# Substitutions in a minibinder against a DnaA N-terminal domain

The surface covered by this binder consisted of two helical stretches and their adjoining loops, with aromatic side chains set among small, polar and charged ones. It belongs to a DnaA N-terminal domain-containing protein from bacteria of the candidate phyla. The binder was an 89-residue helical miniprotein.

Target sequence: MNSEELWQAVLAQLQLSLSPASFTTWFKNTKISSLEKNTAIISVPNSFVKEWLEQKYTKTILKILHSLNEDIKEIRYEIKSVKKEEKSRETLLF

Starting binder: SLRRKRAARRLADQGIELIKPEYEEAKRTGDVSKLREQIIHIIRHVAREVGPKRVELAEEVIAMLPNMNAEQLFEALKDTLEFFVEKVQ

Co-folded model of the target and the binder:
Amino acid sequence: MNSEELWQAVLAQLQLSLSPASFTTWFKNTKISSLEKNTAIISVPNSFVKEWLEQKYTKTILKILHSLNEDIKEIRYEIKSVKKEEKSRETLLF
Amino acid sequence: SLRRKRAARRLADQGIELIKPEYEEAKRTGDVSKLREQIIHIIRHVAREVGPKRVELAEEVIAMLPNMNAEQLFEALKDTLEFFVEKVQ
Repeated sequence: MNSEELWQAVLAQLQLSLSPASFTTWFKNTKISSLEKNTAIISVPNSFVKEWLEQKYTKTILKILHSLNEDIKEIRYEIKSVKKEEKSRETLLF
Repeated sequence: SLRRKRAARRLADQGIELIKPEYEEAKRTGDVSKLREQIIHIIRHVAREVGPKRVELAEEVIAMLPNMNAEQLFEALKDTLEFFVEKVQ
């Protein structure tokens, strides 16, 4: 699975356990920006979303990622400007 | 401090209760402009009670609000205030 496919699988699973409003609010404009040997780097739109996800969801996200790719042992977060691709927004809604 | 955390929690709870009628109205009409303004005021008020770190984070949340519907706005308010109050030092 490439990083985009992995992230979509994570989002699909998280969506089952969150209200639709909370899911859209916090996971909009998130993605895996790189997969290193044992680390997934997750890009987020601002420092509030970074702190929110880091505090509340790191264990859950790591559990899902590890189930899909056993090499992933760690998550790190980075803040990135929102990309100006409308198609990415449509993908996140699913 | 515990005093500041308790004060912030009371403000957060009061704000959530006060906007419920406007939330129900926004759900019914689809016009969220007044609800969003009230949510912005609540977020800023609670953040100021907690401290300057939360004031900075509040503005990042507020920048996300223009694209939300009534349900998203209400959930964003609750999630944001809980996060602010739980991290009071």

In the starting model, binder helix 3 lay along the target from N46 to E51, while helix 4 reached from target A21 across W26, F48 and W52 to Q55. Each candidate was made by substituting residues in the running best and was then compared with it. All structures and effects on binding came from a computer model, and none was measured.

## Q72S

Q72, in binder helix 4, only grazed target A21, T24 and T25. With serine in its place, the candidate was less likely to bind, by the model, and the starting design remained the running best. No reliable bound arrangement emerged. Such light original contacts did little to explain the setback.

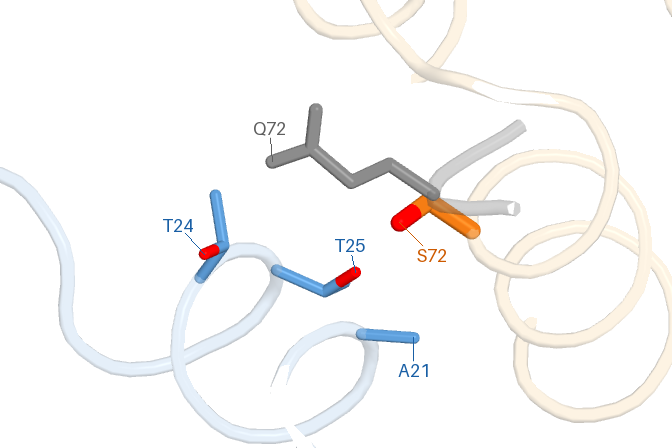
Q72S beside target A21, T24 and T25, with the old side chain gray, the new one orange and target residues blue, as in all the close-ups. In every panel, a dashed line is a polar contact in that particular model; the description keeps to bonds found in a majority of the models.

## F83L

F83, further along helix 4, sat against target F48, E51, W52 and Q55. The model found the leucine version about as likely to bind, and it was not kept. L83 touched the same residues, while binder V61 gained contact with target W26 and binder K87 lost contact with target Q55. A moderately sized hydrophobic side chain apparently sufficed here, even without an aromatic ring.

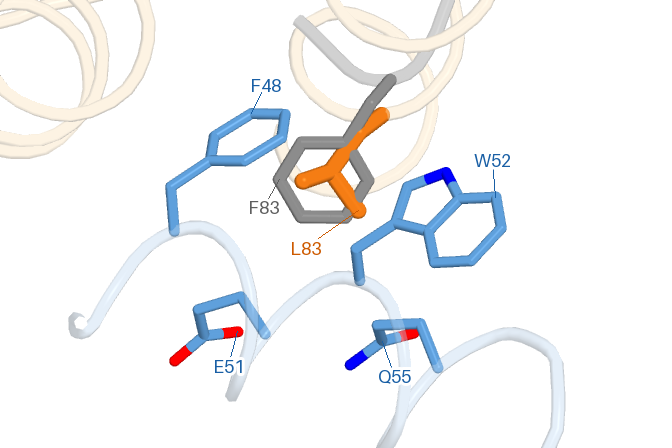
F83L among target F48, E51, W52 and Q55.

## E60D

E60, in helix 3, rested against target N46 and S47, where a loop leads into a helix. Shortening it to aspartate made the candidate far more likely to bind, by the model, and E60D entered the running best.

D60 still touched target N46 and now formed hydrogen bonds to the backbone of target S47 and F48. Backbone NH groups in the first turn of a helix lack partners within that helix and readily accept a nearby carboxylate. Both side chains carry the same charge, so the likely advantage was geometric: one fewer methylene put the carboxylate at the right distance.

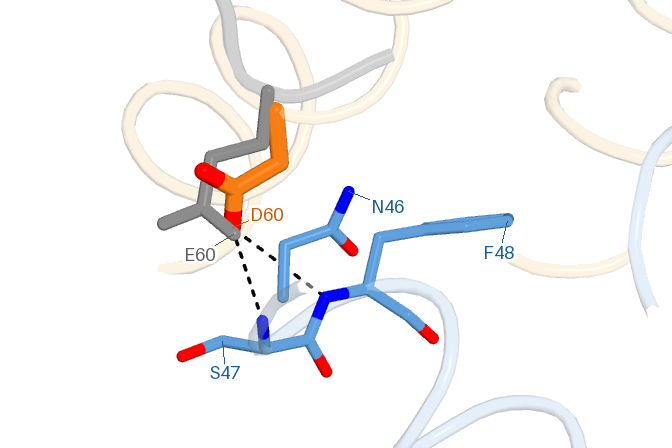
E60D next to target N46, S47 and F48.

## K53L + D60S + Q72K + A76G

In helix 3, K53 formed a salt bridge with target E51, and D60 held the backbone of target S47 and F48. In helix 4, Q72 touched target A21 and A76 lay against target W26. Replacing all four left the modelled likelihood of binding about the same, so the running best stood.

The binder, however, docked differently, and none of the new residues kept a consistent contact. A tie reached through another binding mode said little about what these positions contributed to the original one.

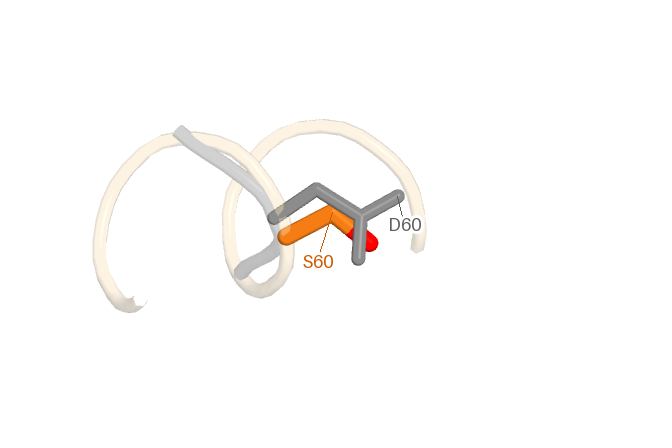
D60S, with the earlier binder overlaid on the candidate's pose and no target residue near enough to draw.

## S33T + N67T + Q72L + E75Q

S33 in helix 2 and N67 in helix 3 had no lasting contact with the target, whereas Q72 and E75 in helix 4 both touched target A21. By the model, this candidate was neither more nor less likely to bind, and it was set aside.

Both threonines stayed out of the interface. L72 leaned on target A21 and T24, and Q75 touched target A21 and S22, hydrogen bonding to the latter. The added contacts brought no net benefit, though opposing effects within the group could have cancelled.

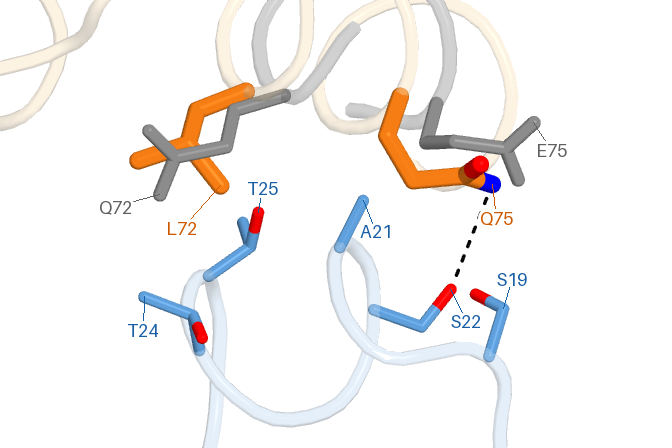
E75Q and Q72L near target S19, A21, S22, T24 and T25.

## D60T + Q72Y + A76V + D79H

Binder D60 bonded to the backbone of target S47 and F48, Q72 met target A21, and A76 met target W26. D79, in helix 4, lay against W26 and hydrogen bonded to it and to target S22. The combination came out about as likely to bind in the model and was not carried forward.

Again the binder adopted another pose, with none of the substituted residues in regular contact. The result therefore did not show that threonine or histidine could do the work of the aspartates.

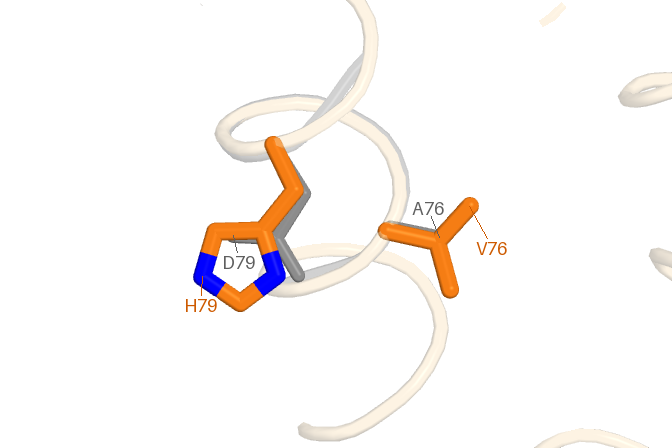
D79H and A76V, with the earlier binder overlaid on the candidate's pose and no target residue near enough to draw.

## L57V

L57, in helix 3, nestled against target S47 and F48. Valine made binding far less likely, by the model, and leucine stayed. The complex could no longer be placed with confidence. Valine is shorter and branches close to the backbone, so it may have fallen short of the target's F48 ring while also suiting the binder's helix less well.

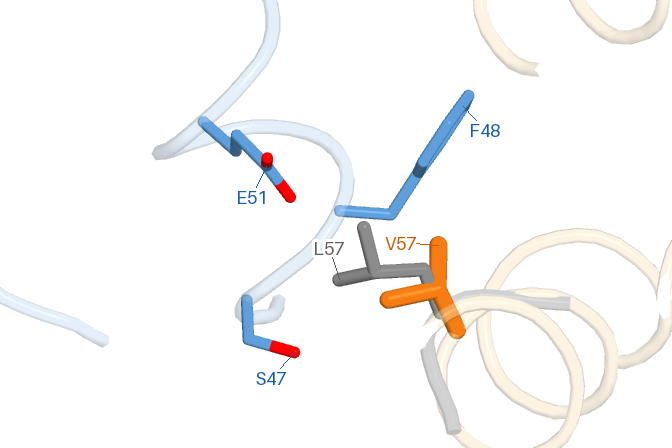
L57V facing target S47, F48 and E51.

## E86S

Near the end of helix 4, E86 formed a salt bridge with target K56. The serine candidate was more likely to bind, by the model, and became the running best, carrying E60D + E86S.

S86 hydrogen bonded to target Q55, and binder E82 took over the bridge to K56 while also touching target W52. Some contacts disappeared: binder Q72 with target A21, binder F84 with target F48, and the hydrogen bond from binder D79 to target S22. A small polar residue may have let this end of the helix settle more comfortably, but with so much rearranged, no single contact could be credited.

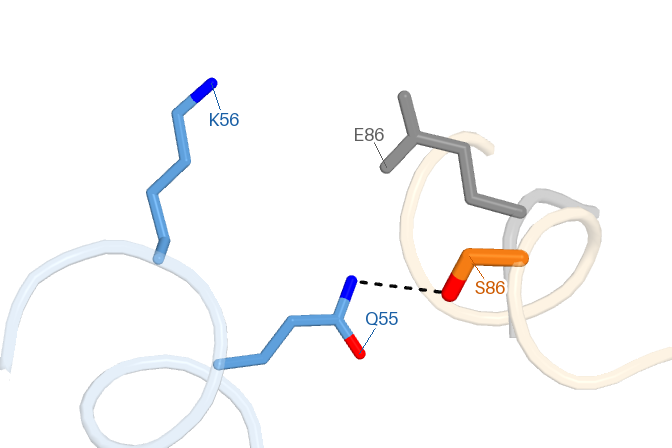
E86S beside target Q55 and K56.

## E82A

Binder E82 now lay against target W52 and paired with target K56. Trimming it to alanine made little difference to how likely the model considered binding, and glutamate was retained. A82 made no persistent contact. The salt bridge thus appeared dispensable, perhaps because charges at the rim of an interface are already well served by water.

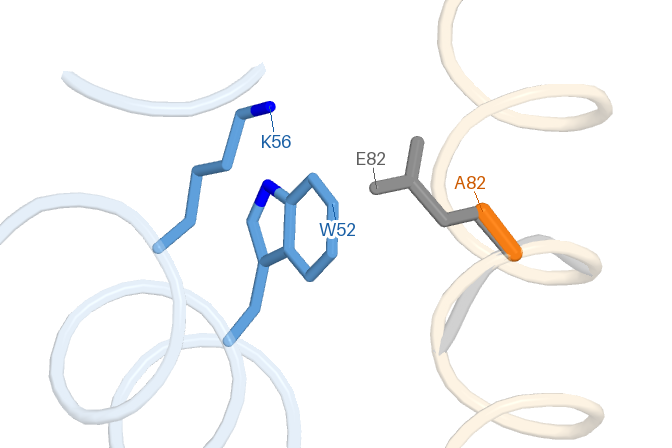
E82A near target W52 and K56.

## L57R + E71M + E82F + F83Y

Binder L57 contacted target S47 and F48, and E71, in helix 4, just brushed target A21. Binder E82 met target W52 and K56, while F83 sat among target F48, E51, W52 and Q55. With all four replaced, the candidate was less likely to bind, by the model, and was dropped.

The binder moved to a different pose, in which none of the new side chains engaged the target consistently. Bringing a charge and a hydroxyl to the hydrophobic patch around target F48 was a plausible cause, though the substitutions could not be separated.

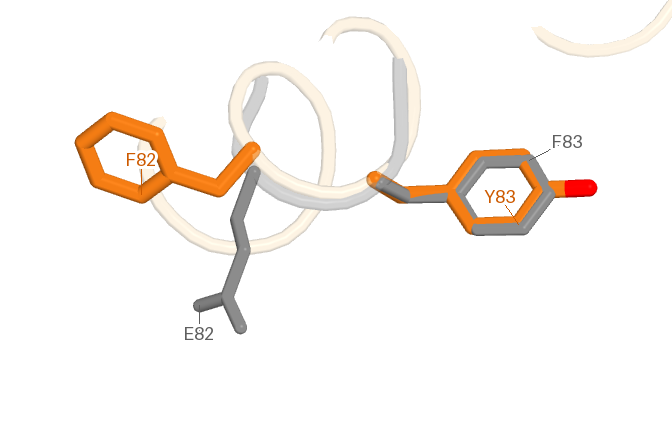
F83Y and E82F, with the earlier binder overlaid on the candidate's pose and no target residue near enough to draw.

## K53R

K53, in helix 3, was paired with target E51. The model judged the arginine candidate about equally likely to bind, so lysine remained. R53 formed the same salt bridge, suggesting that either long, positively charged side chain could serve.

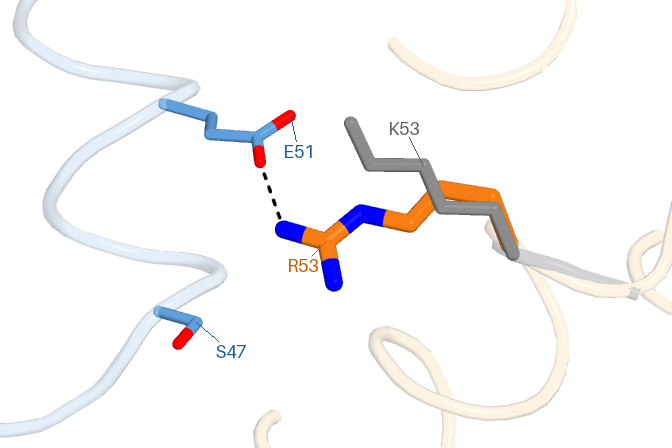
K53R near target S47 and E51.

## F83W

Binder F83 occupied the site formed by target F48, E51, W52 and Q55. Enlarging it to tryptophan left the candidate far less likely to bind, by the model, and the substitution was rejected. No dependable docking was found. Since the smaller leucine had been tolerated, the site probably had a size limit that tryptophan's double ring exceeded.

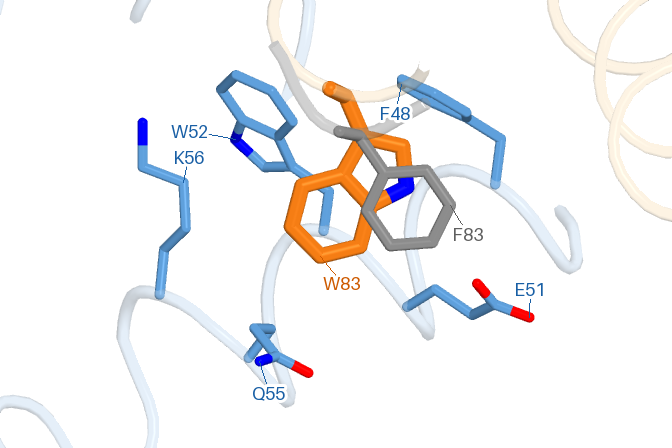
F83W among target F48, E51, W52, Q55 and K56.

## A76P

A76, in helix 4, lay against target W26. In the model, proline made binding far less likely, and alanine was kept.

P76 touched target T25 as well as W26, and contacts appeared between binder L57 and target E51, binder Q72 and target A21, and binder E75 and target S19. However, binder D60 lost its hydrogen bond to the target F48 backbone, binder D79 lost its bond to W26, and binder M64 no longer touched that ring. Proline cannot donate a helical backbone hydrogen bond, so it probably distorted helix 4 and unsettled interactions worth more than those gained.

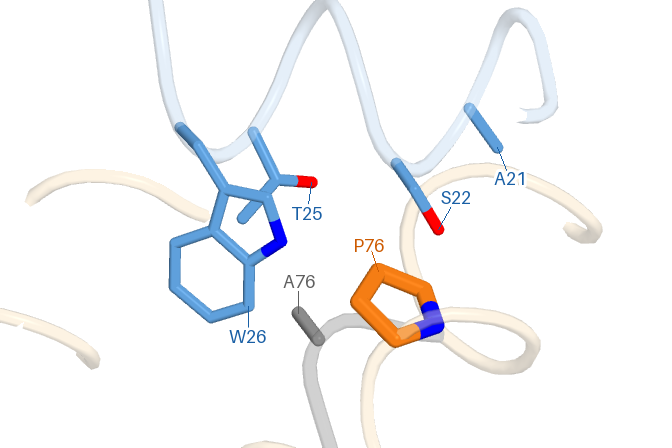
A76P near target A21, S22, T25 and W26, with the earlier binder overlaid on the candidate's pose.

## S33T + N67E + Q72S + E75Q

Binder S33 and N67 made no regular contact with the target, Q72 skimmed target A21, T24 and T25, and E75 touched target A21. Together these substitutions made the candidate more likely to bind, by the model, and all four joined E60D + E86S in the running best.

T33 and E67 remained out of contact. S72 hydrogen bonded to target T25, and Q75 rested on target A21 and S22. Neutral polar side chains may have suited this patch of small residues, but no substitution could claim the gain alone. Q72S had hurt the starting design, and S33T and E75Q had been part of an earlier tie, so context evidently mattered.

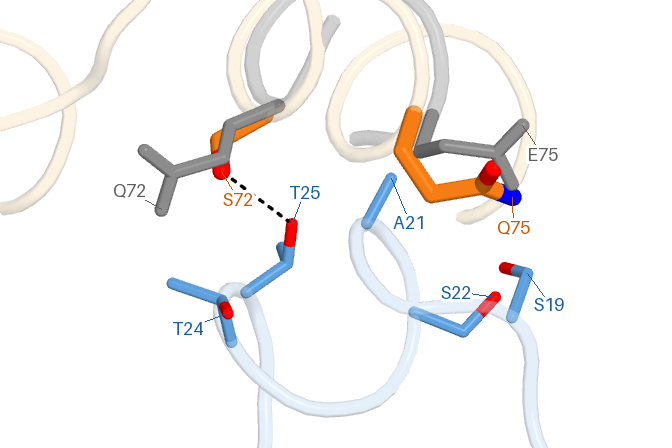
E75Q and Q72S near target S19, A21, S22, T24 and T25.

## D60A

Binder D60 touched target N46 and bonded to the backbone of target S47 and F48. The alanine candidate was far less likely to bind, by the model, and aspartate stayed.

A60 still touched N46 but could not make the backbone bonds. Binder S72 also lost its bond to target T25, and binder Q75 lost contact with target S22. A new salt bridge from binder E67 to target K28 and a contact between binder L57 and target E51 did not compensate. Together with E60D, this pointed to a precisely placed carboxylate as an anchor for this pose.

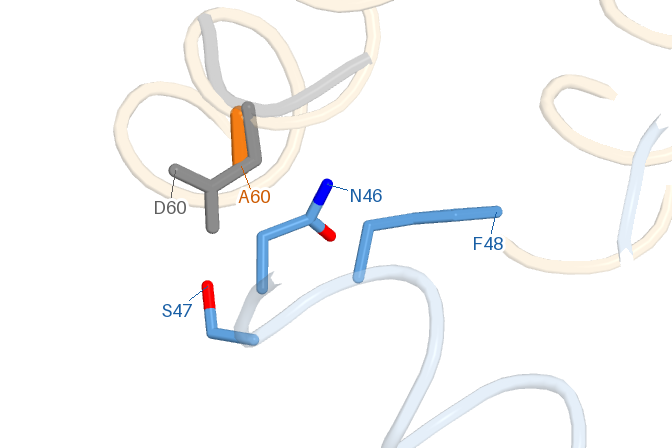
D60A next to target N46, S47 and F48.

## D60E + D79Q + F83Y + K87E

Binder D60 held the target backbone at S47 and F48, while D79 bonded to target W26 and lay against both W26 and W52. Binder F83 filled its site beside target F48, and K87 made only glancing contact with target Q55. The model rated this combination far less likely to bind, leaving the running best unchanged.

It produced no trustworthy complex. Reversing the beneficial E60D substitution probably contributed, although the other changes could also have done harm.

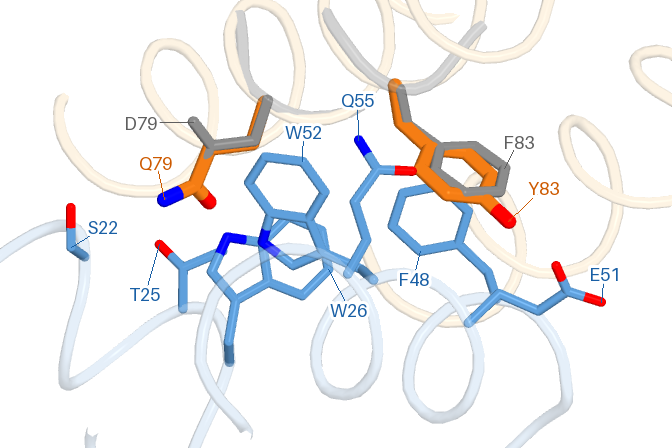
F83Y and D79Q near target W26, F48, W52 and Q55, with the candidate overlaid on the earlier design's pose.

## M64Q

M64, in helix 3, reached target W26 and V49. With glutamine there, binding was far less likely, by the model, and methionine was retained.

Q64 had no stable contact and the binder shifted, losing the bonds from its D60 to the target backbone and from its S72 to target T25. The two side chains are similar in length, so the likely problem was a polar amide facing a hydrophobic surface.

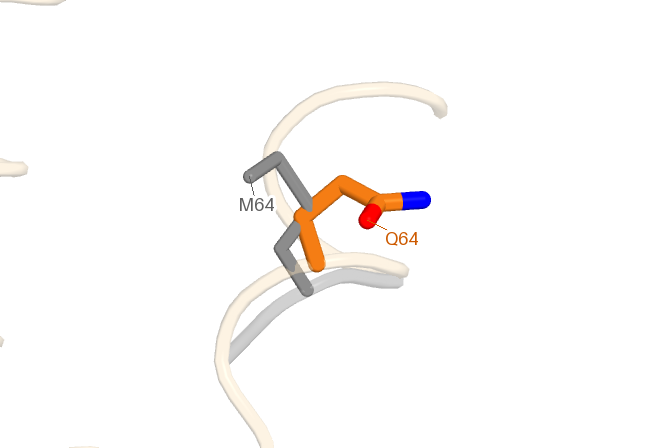
M64Q, with the earlier binder overlaid on the candidate's pose and no target residue near enough to draw.

## D79V

Binder D79 lay against target W26 and W52 and hydrogen bonded to W26. Valine gave a candidate that the model found far less likely to bind, and it was discarded.

V79 touched both tryptophans but could not form the hydrogen bond. Binder S72 also lost its bond to target T25, and binder E82 its contact with W52. A tryptophan ring carries an NH donor, and supplying an acceptor for it probably mattered more here than adding hydrophobic surface.

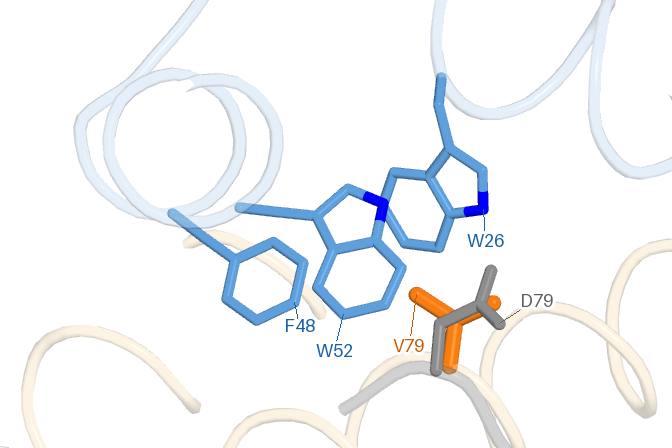
D79V among target W26, F48 and W52.

## Q75D

Binder Q75 rested on target A21 and S22. Changing it to aspartate made the candidate far less likely to bind, by the model, so glutamine stayed. No convincing bound pose was obtained. Because glutamate had served here in earlier designs, charge alone seemed an incomplete explanation. Aspartate's shorter reach and poorer fit within a helix may have contributed.

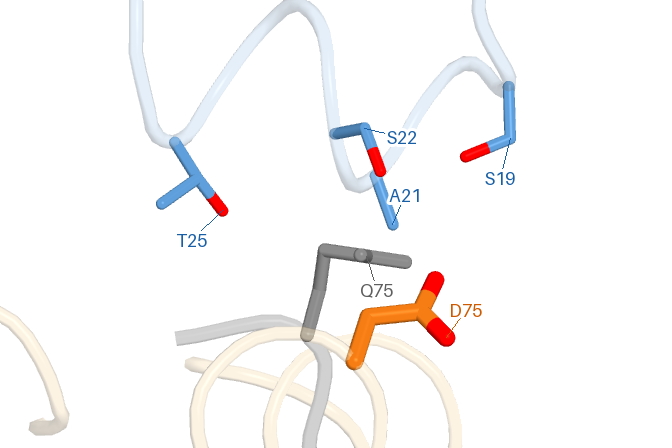
Q75D near target S19, A21, S22 and T25.

## The resulting design

The best design overall carried S33T + E60D + N67E + Q72S + E75Q + E86S. By the model, it was far more likely to bind than the starting design, and its interface was predicted with confidence.

Final binder: SLRRKRAARRLADQGIELIKPEYEEAKRTGDVTKLREQIIHIIRHVAREVGPKRVELAEDVIAMLPEMNAESLFQALKDTLEFFVSKVQ

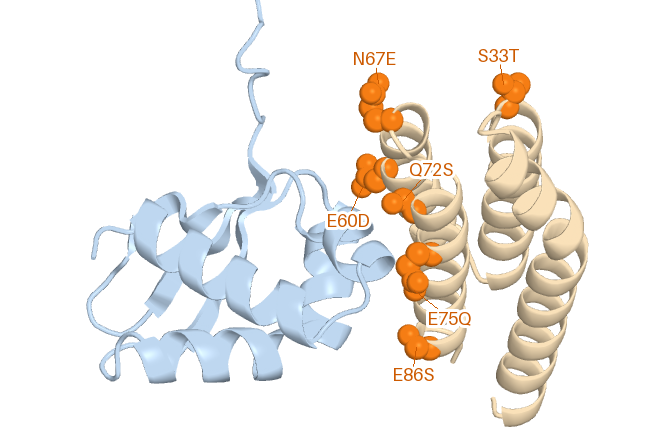
The whole final complex, with the target pale blue, the binder pale orange and the side chains that differ from the start shown as orange spheres.

## What this target wants from a binder

The predictions favored a hydrophobic centre over target W26, F48, V49 and W52. On the binder, that meant leucine at 57, methionine at 64, and phenylalanine or leucine at 83, with alanine at 76 in an unbroken helix. Binder V61, M68 and T80 also contacted the target but were never varied.

They also favored well-placed aspartates on the binder: D60 to bond with the backbone of target S47 and F48, and D79 to bond with target W26. At the edges, a serine at binder position 86 suited target Q55. Binder S72 and Q75 fitted the patch at target A21, S22 and T25, though they helped only as part of a group. The salt-bridging positions were more forgiving, with arginine tolerated at binder position 53 and alanine at 82.

In this binding mode, the predictions argued against lengthening or removing the side chain of binder D60, shortening L57 or Q75, making position 64 polar, or replacing D79 with valine. They also disfavored tryptophan at binder position 83 and proline at 76. Throughout, the model favored side chains of suitable length and chemistry over simply adding contacts.